Our target is a protein from Hansschlegelia, annotated as containing an alkaline proteinase inhibitor/outer membrane lipoprotein Omp19 domain.

Here is its sequence: MSMPALPEASDLAGQWTIAEGSRTCRLTLTTRPAGRDHAVEADRACLEQLGLGAVVAWRPASDGIGLAAAGGRTIAFLSRRPDGAHALSRPGRADLVLRRG

The site combines strands, which carry Arg59, Ala61, Ile75, Ala76, Phe77 and Leu88, with loops bearing Arg36, Asp63, Arg73 and Pro91.

We start from this 87-residue helical minibinder: GPTIEELKQELINFMKKVKLKSKKARKEIDKIIKILEKKKLTEKVMDELDKMMQEIIDNAIPEDASGLYKAGFYLNVVLIAVEKAEQ

Predicted starting complex, target first:
Amino acid sequence: MSMPALPEASDLAGQWTIAEGSRTCRLTLTTRPAGRDHAVEADRACLEQLGLGAVVAWRPASDGIGLAAAGGRTIAFLSRRPDGAHALSRPGRADLVLRRG
Amino acid sequence: GPTIEELKQELINFMKKVKLKSKKARKEIDKIIKILEKKKLTEKVMDELDKMMQEIIDNAIPEDASGLYKAGFYLNVVLIAVEKAEQ
């Protein structure tokens, strides 16, 4: 079994939905630069409800997707699941799940 | 919810176990571990560690990126907890 290559931002860019239980937010992963990362477009008030109000950028990884603040602080790292969804367990909060659509 | 000490220990455990190909990155992560083990965690200390972590990530080789991003996430959790405690 070979290690997967680091996906390009263009491979993951597009429309996603991130959820914490029944709370859902639309999240566009763009290919536009944001510092050393790529820009995220989303409703800030929506992301704030998920504890993600600082998120303005994203970065691909071989096994997941990082969501970052301005300046590059990693706010969340969502691990890729076999079905293509990405998830993160957080202390004191319900899991985050990121899915295409 | 978890205490700052519990979150700190989770961060330290992850940083000790994370596999990093770059010896430079391993050394820099080990410096963060030593600070976490020796110093009282204040907002000032956590801001300094955050800057160190950002520099490590900025210089990361692709093979280390995932592990370092995860370390950055664990550090952010501790940082937020310390900030709330000092309000």

It meets the target mainly through its third and fourth helices, and each candidate makes one change to the running best. All structures and outcomes here are computed, and none is a laboratory measurement.

We begin with Asn76Gln, in the binder's fourth helix, where the asparagine rests against the target's Arg73. Computed binding goes down sharply, and the model cannot place the binder with confidence. The amide is still there, so the extra length may be the problem.

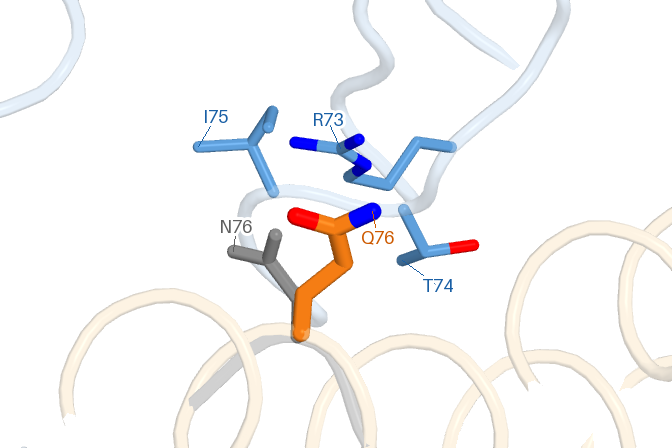
Asn76Gln overlaid on the earlier pose near target Arg73, Thr74 and Ile75, with the old side chain gray, the new one orange and target residues blue. Each close-up shows one of several predicted models, with close polar atoms joined by dashes; the text goes by what most predictions agree on, which may be fewer bonds.

Phe73Lys, in the same helix, replaces a ring lying on the target's Ile75, Ala76 and Leu88. This is predicted to be strongly deleterious, with no reliable pose. A flexible, charged chain is probably a poor cover for that nonpolar patch.

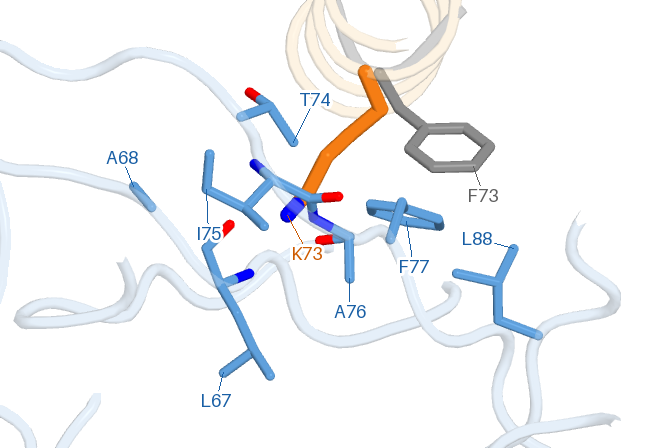
Phe73Lys overlaid on the earlier pose, with target Ile75, Ala76 and Leu88.

Next door, Gly72Thr alters a binder glycine that only grazes the target's Thr74. Computed binding falls a long way, and the placement becomes uncertain. There may be no room for a side chain here.

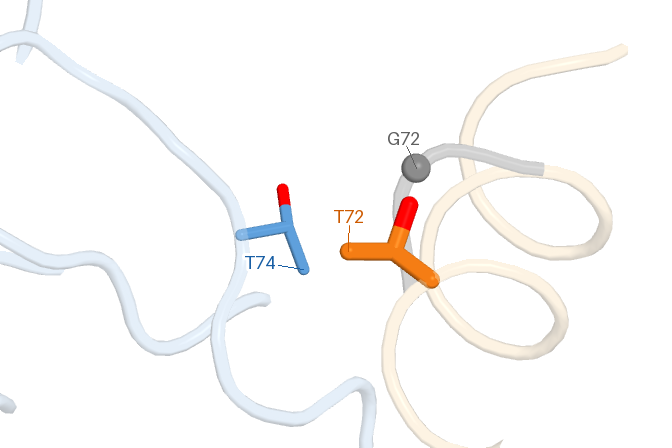
Gly72Thr beside target Thr74.

In the third helix, Asp50Gly removes a salt bridge to the target's Arg73. The change is predicted to be strongly beneficial, and this becomes the running best. The glycine has no stable contact, but the binder's Asn76 now hydrogen-bonds to Arg73, while its Leu79 stops packing there. Perhaps releasing the arginine lets it settle against a better partner.

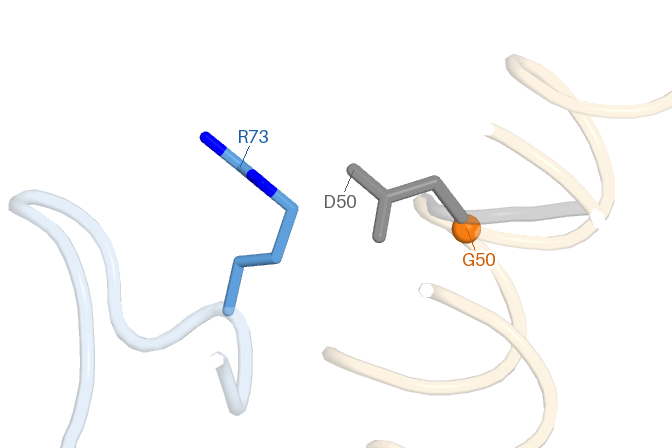
Asp50Gly with target Arg73.

With Gly50 carried forward, we try Gln54Met, a turn along the helix, where the glutamine leans on the target's Gly72. The prediction is neutral, so Gln54 stays. Methionine touches both Gly72 and Arg73 of the target, suggesting that another slender chain fits without adding much.

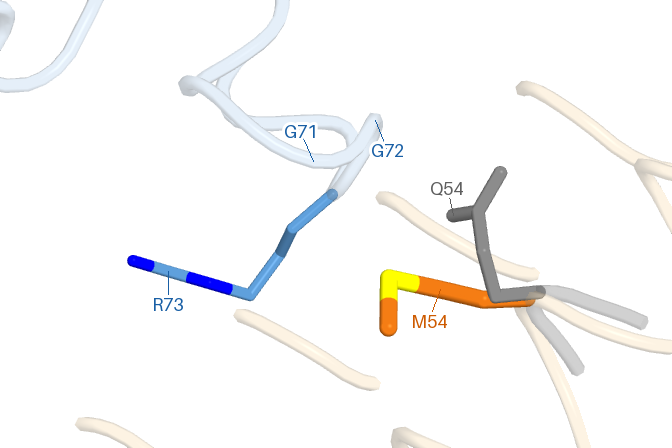
Gln54Met with target Gly71, Gly72 and Arg73.

Ser66Arg changes a fourth-helix serine that hydrogen-bonds to the target's Asp63. Computed binding drops steeply, and no convincing pose emerges. Arginine could pair with aspartate in principle, but it may be too long to replace the serine's short-range bond.

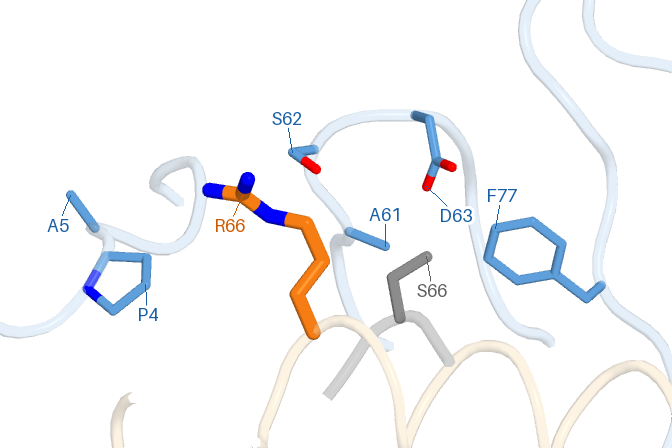
Ser66Arg near target Ala61, Ser62 and Asp63.

Phe73His swaps the binder ring that now covers the target's Thr74, Ile75, Ala76 and Leu88. It is predicted to be highly deleterious. Histidine keeps Ala76 and Leu88 and hydrogen-bonds to the Ile75 backbone. The binder's Gln54 gains a bond to the target's Arg73 backbone, and its Asn76 shifts its packing from Arg73 to Ile75. The new bonds apparently cannot compensate for a smaller, more polar ring.

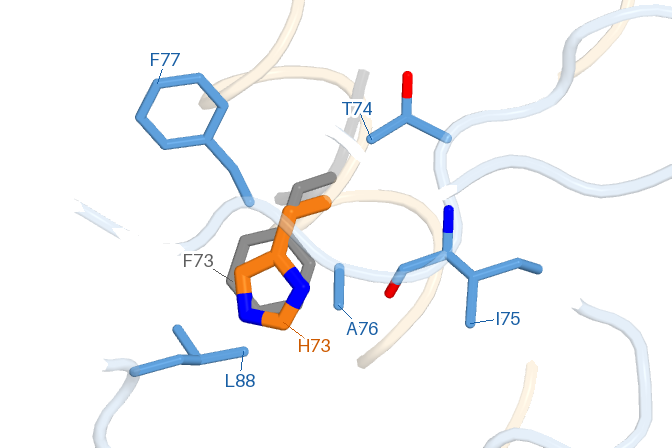
Phe73His with target Thr74, Ile75, Ala76 and Leu88.

Gln54Trp returns to the glutamine resting on the target's Gly72. Computed binding goes far down, leaving no trustworthy pose. Since methionine is tolerated, the likely obstacle is the bulk of a rigid double ring against this loop.

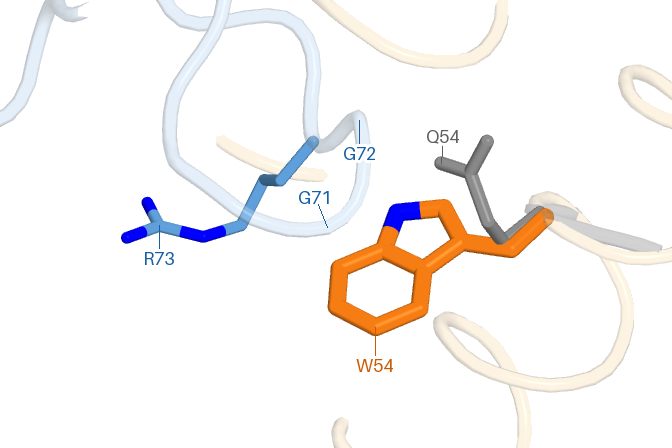
Gln54Trp overlaid on the earlier pose, with target Gly71, Gly72 and Arg73.

Phe73Leu puts an aliphatic chain in place of the ring over the target's Thr74, Ile75, Ala76 and Leu88. The predicted effect is strongly deleterious, and the binder's position is unresolved. Being hydrophobic seems insufficient, and a broad, flat face probably matters.

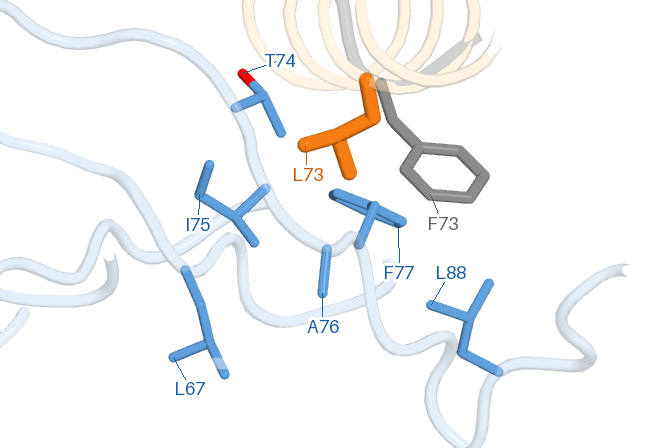
Phe73Leu overlaid on the earlier pose, with target Ile75, Ala76 and Leu88.

Ser66Ala takes away the hydroxyl that bonds to the target's Asp63. Computed binding declines heavily, again without a dependable pose. Alanine can hardly be too large, which points to the hydrogen bond itself as important.

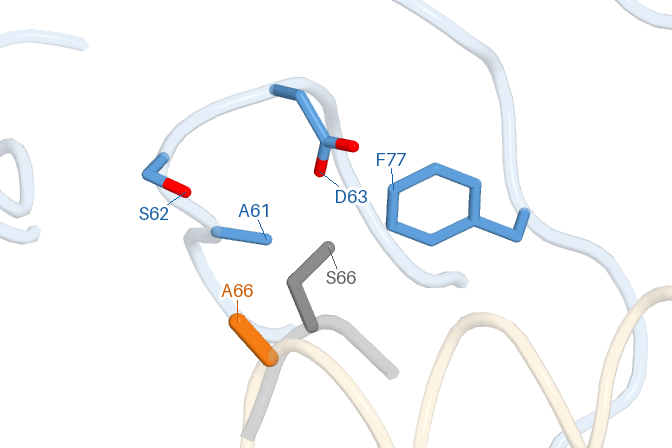
Ser66Ala near target Ser62 and Asp63.

With Gly72His, a ring goes where the binder's glycine brushes the target's Thr74. This is predicted to be very deleterious, and the model settles on no clear arrangement. As with threonine, crowding is a plausible cause.

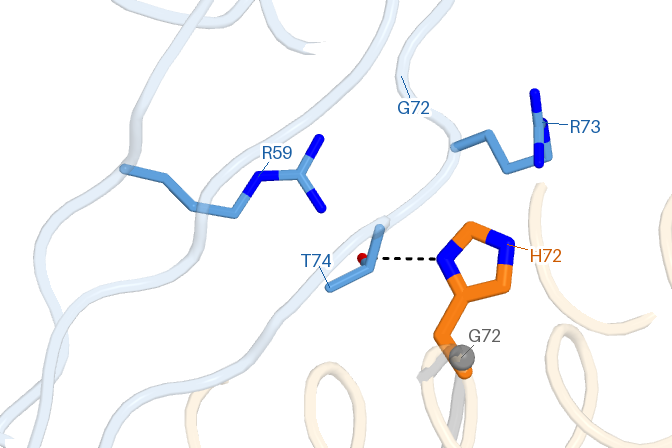
Gly72His with target Arg59, Arg73 and Thr74.

Lys70Leu concerns a fourth-helix lysine that forms a salt bridge with the target's Asp63 and lies against its Phe77. Computed binding goes down substantially. The binder adopts a different pose, with the leucine against the target's Arg90. The lysine's charged tip and long stem probably help fix the original placement.

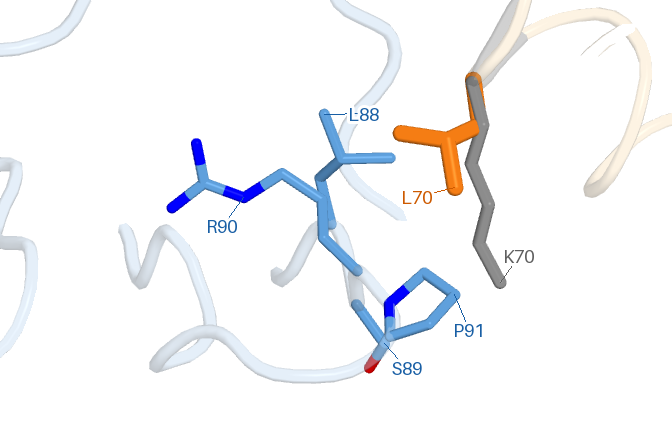
Lys70Leu, with the old binder overlaid on the new pose, near target Leu88, Arg90 and Pro91.

Back in the third helix, Asp58Asn alters a residue that meets the target's Arg36 through packing, a backbone hydrogen bond and a salt bridge. It is predicted to be beneficial and joins Gly50 in the running best. An additional hydrogen bond replaces the salt bridge, and the binder's Gln54 gains a bond to the target's Arg73 backbone. A neutral amide may cost less to withdraw from water while still engaging the arginine.

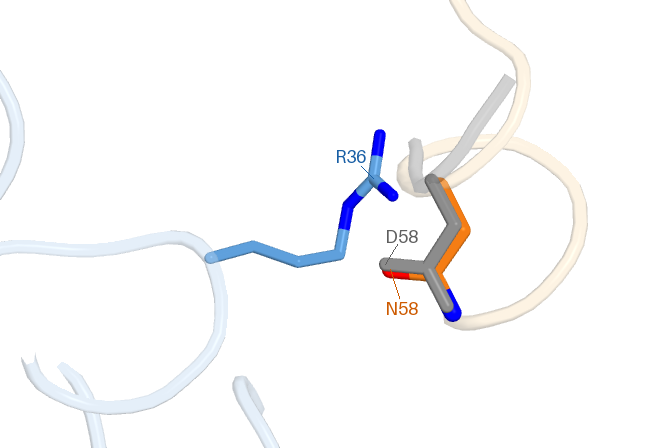
Asp58Asn with target Arg36.

Gly72Lys revisits the binder glycine that just reaches the target's Thr74. Computed binding falls sharply, and the pose is in doubt. Branched, aromatic and flexible replacements have now fared alike, suggesting that the helix needs to approach the target very closely here.

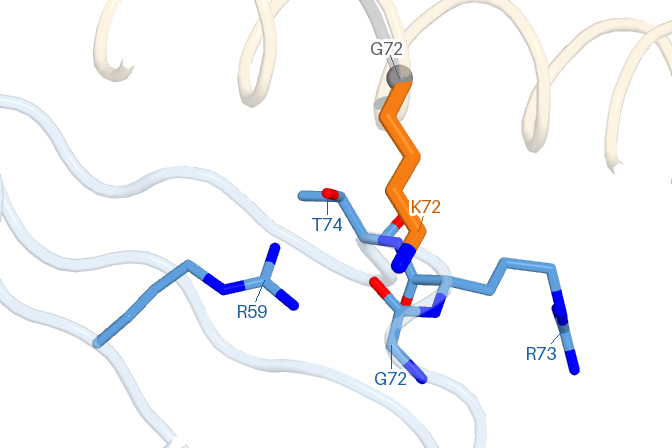
Gly72Lys overlaid on the earlier pose, with target Arg59, Arg73 and Thr74.

Leu79Asp changes a fourth-helix leucine that by now only skims the target's Arg73. The change is predicted to be strongly deleterious. The aspartate finds no lasting partner, even with that arginine nearby. The contacts leave the loss unexplained, though aspartate may destabilize the helix.

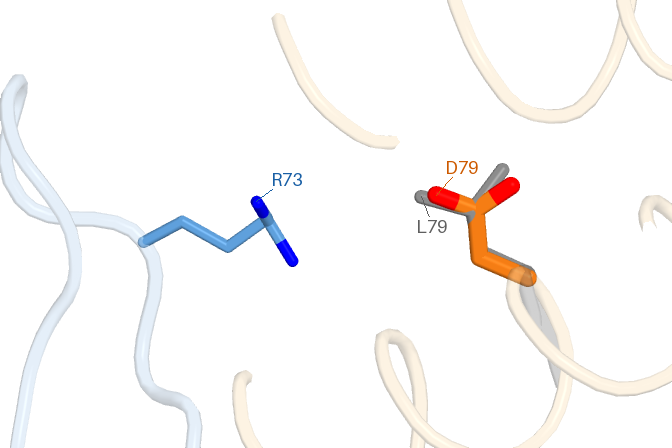
Leu79Asp with target Arg73.

Phe73Tyr adds a hydroxyl to the binder ring on the target's Ile75, Ala76 and Leu88. Computed binding goes up, and this becomes the running best. Tyrosine touches the same residues, presumably preserving the fit of the six-membered ring, but the contacts do not reveal what the hydroxyl adds.

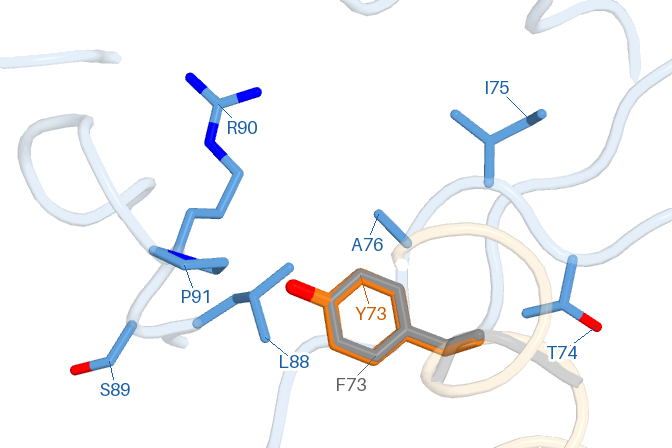
Phe73Tyr with target Ile75, Ala76, Leu88 and their neighbors.

The best design overall therefore carries Asp50Gly, Asp58Asn and Phe73Tyr. Its interface is modelled with confidence, and its predicted binding is far better than at the start.

Here is that design: GPTIEELKQELINFMKKVKLKSKKARKEIDKIIKILEKKKLTEKVMDELGKMMQEIINNAIPEDASGLYKAGYYLNVVLIAVEKAEQ

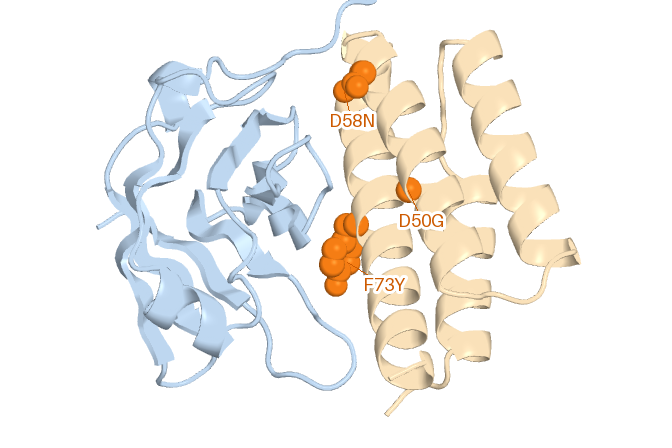
The final complex, with the target pale blue, the binder pale orange and side chains that differ from the start as orange spheres.

So what does this target want? Along the binder's fourth helix, the predictions favor a six-membered aromatic ring at position 73, preferably tyrosine, over the target's Ile75, Ala76 and Leu88. They favor binder Ser66 and Lys70 for the target's Asp63, glycine at binder position 72, and the short amide of Asn76 for the target's Arg73. The binder's Tyr69 lies on the target's Arg59, Ala61 and Phe77, and its Pro2 and Leu7 on Pro91, but their importance is untested.

In the binder's third helix, the predictions favor glycine at 50, a slender glutamine or methionine at 54, and asparagine at 58. They argue against bulk at 54 or 72, against lysine, histidine or leucine at 73, and against giving up the bonds to the target's Asp63. They also discourage placing an acid near an arginine simply for its charge: at binder positions 50, 58 and 79, the uncharged residue is predicted to do better than aspartate.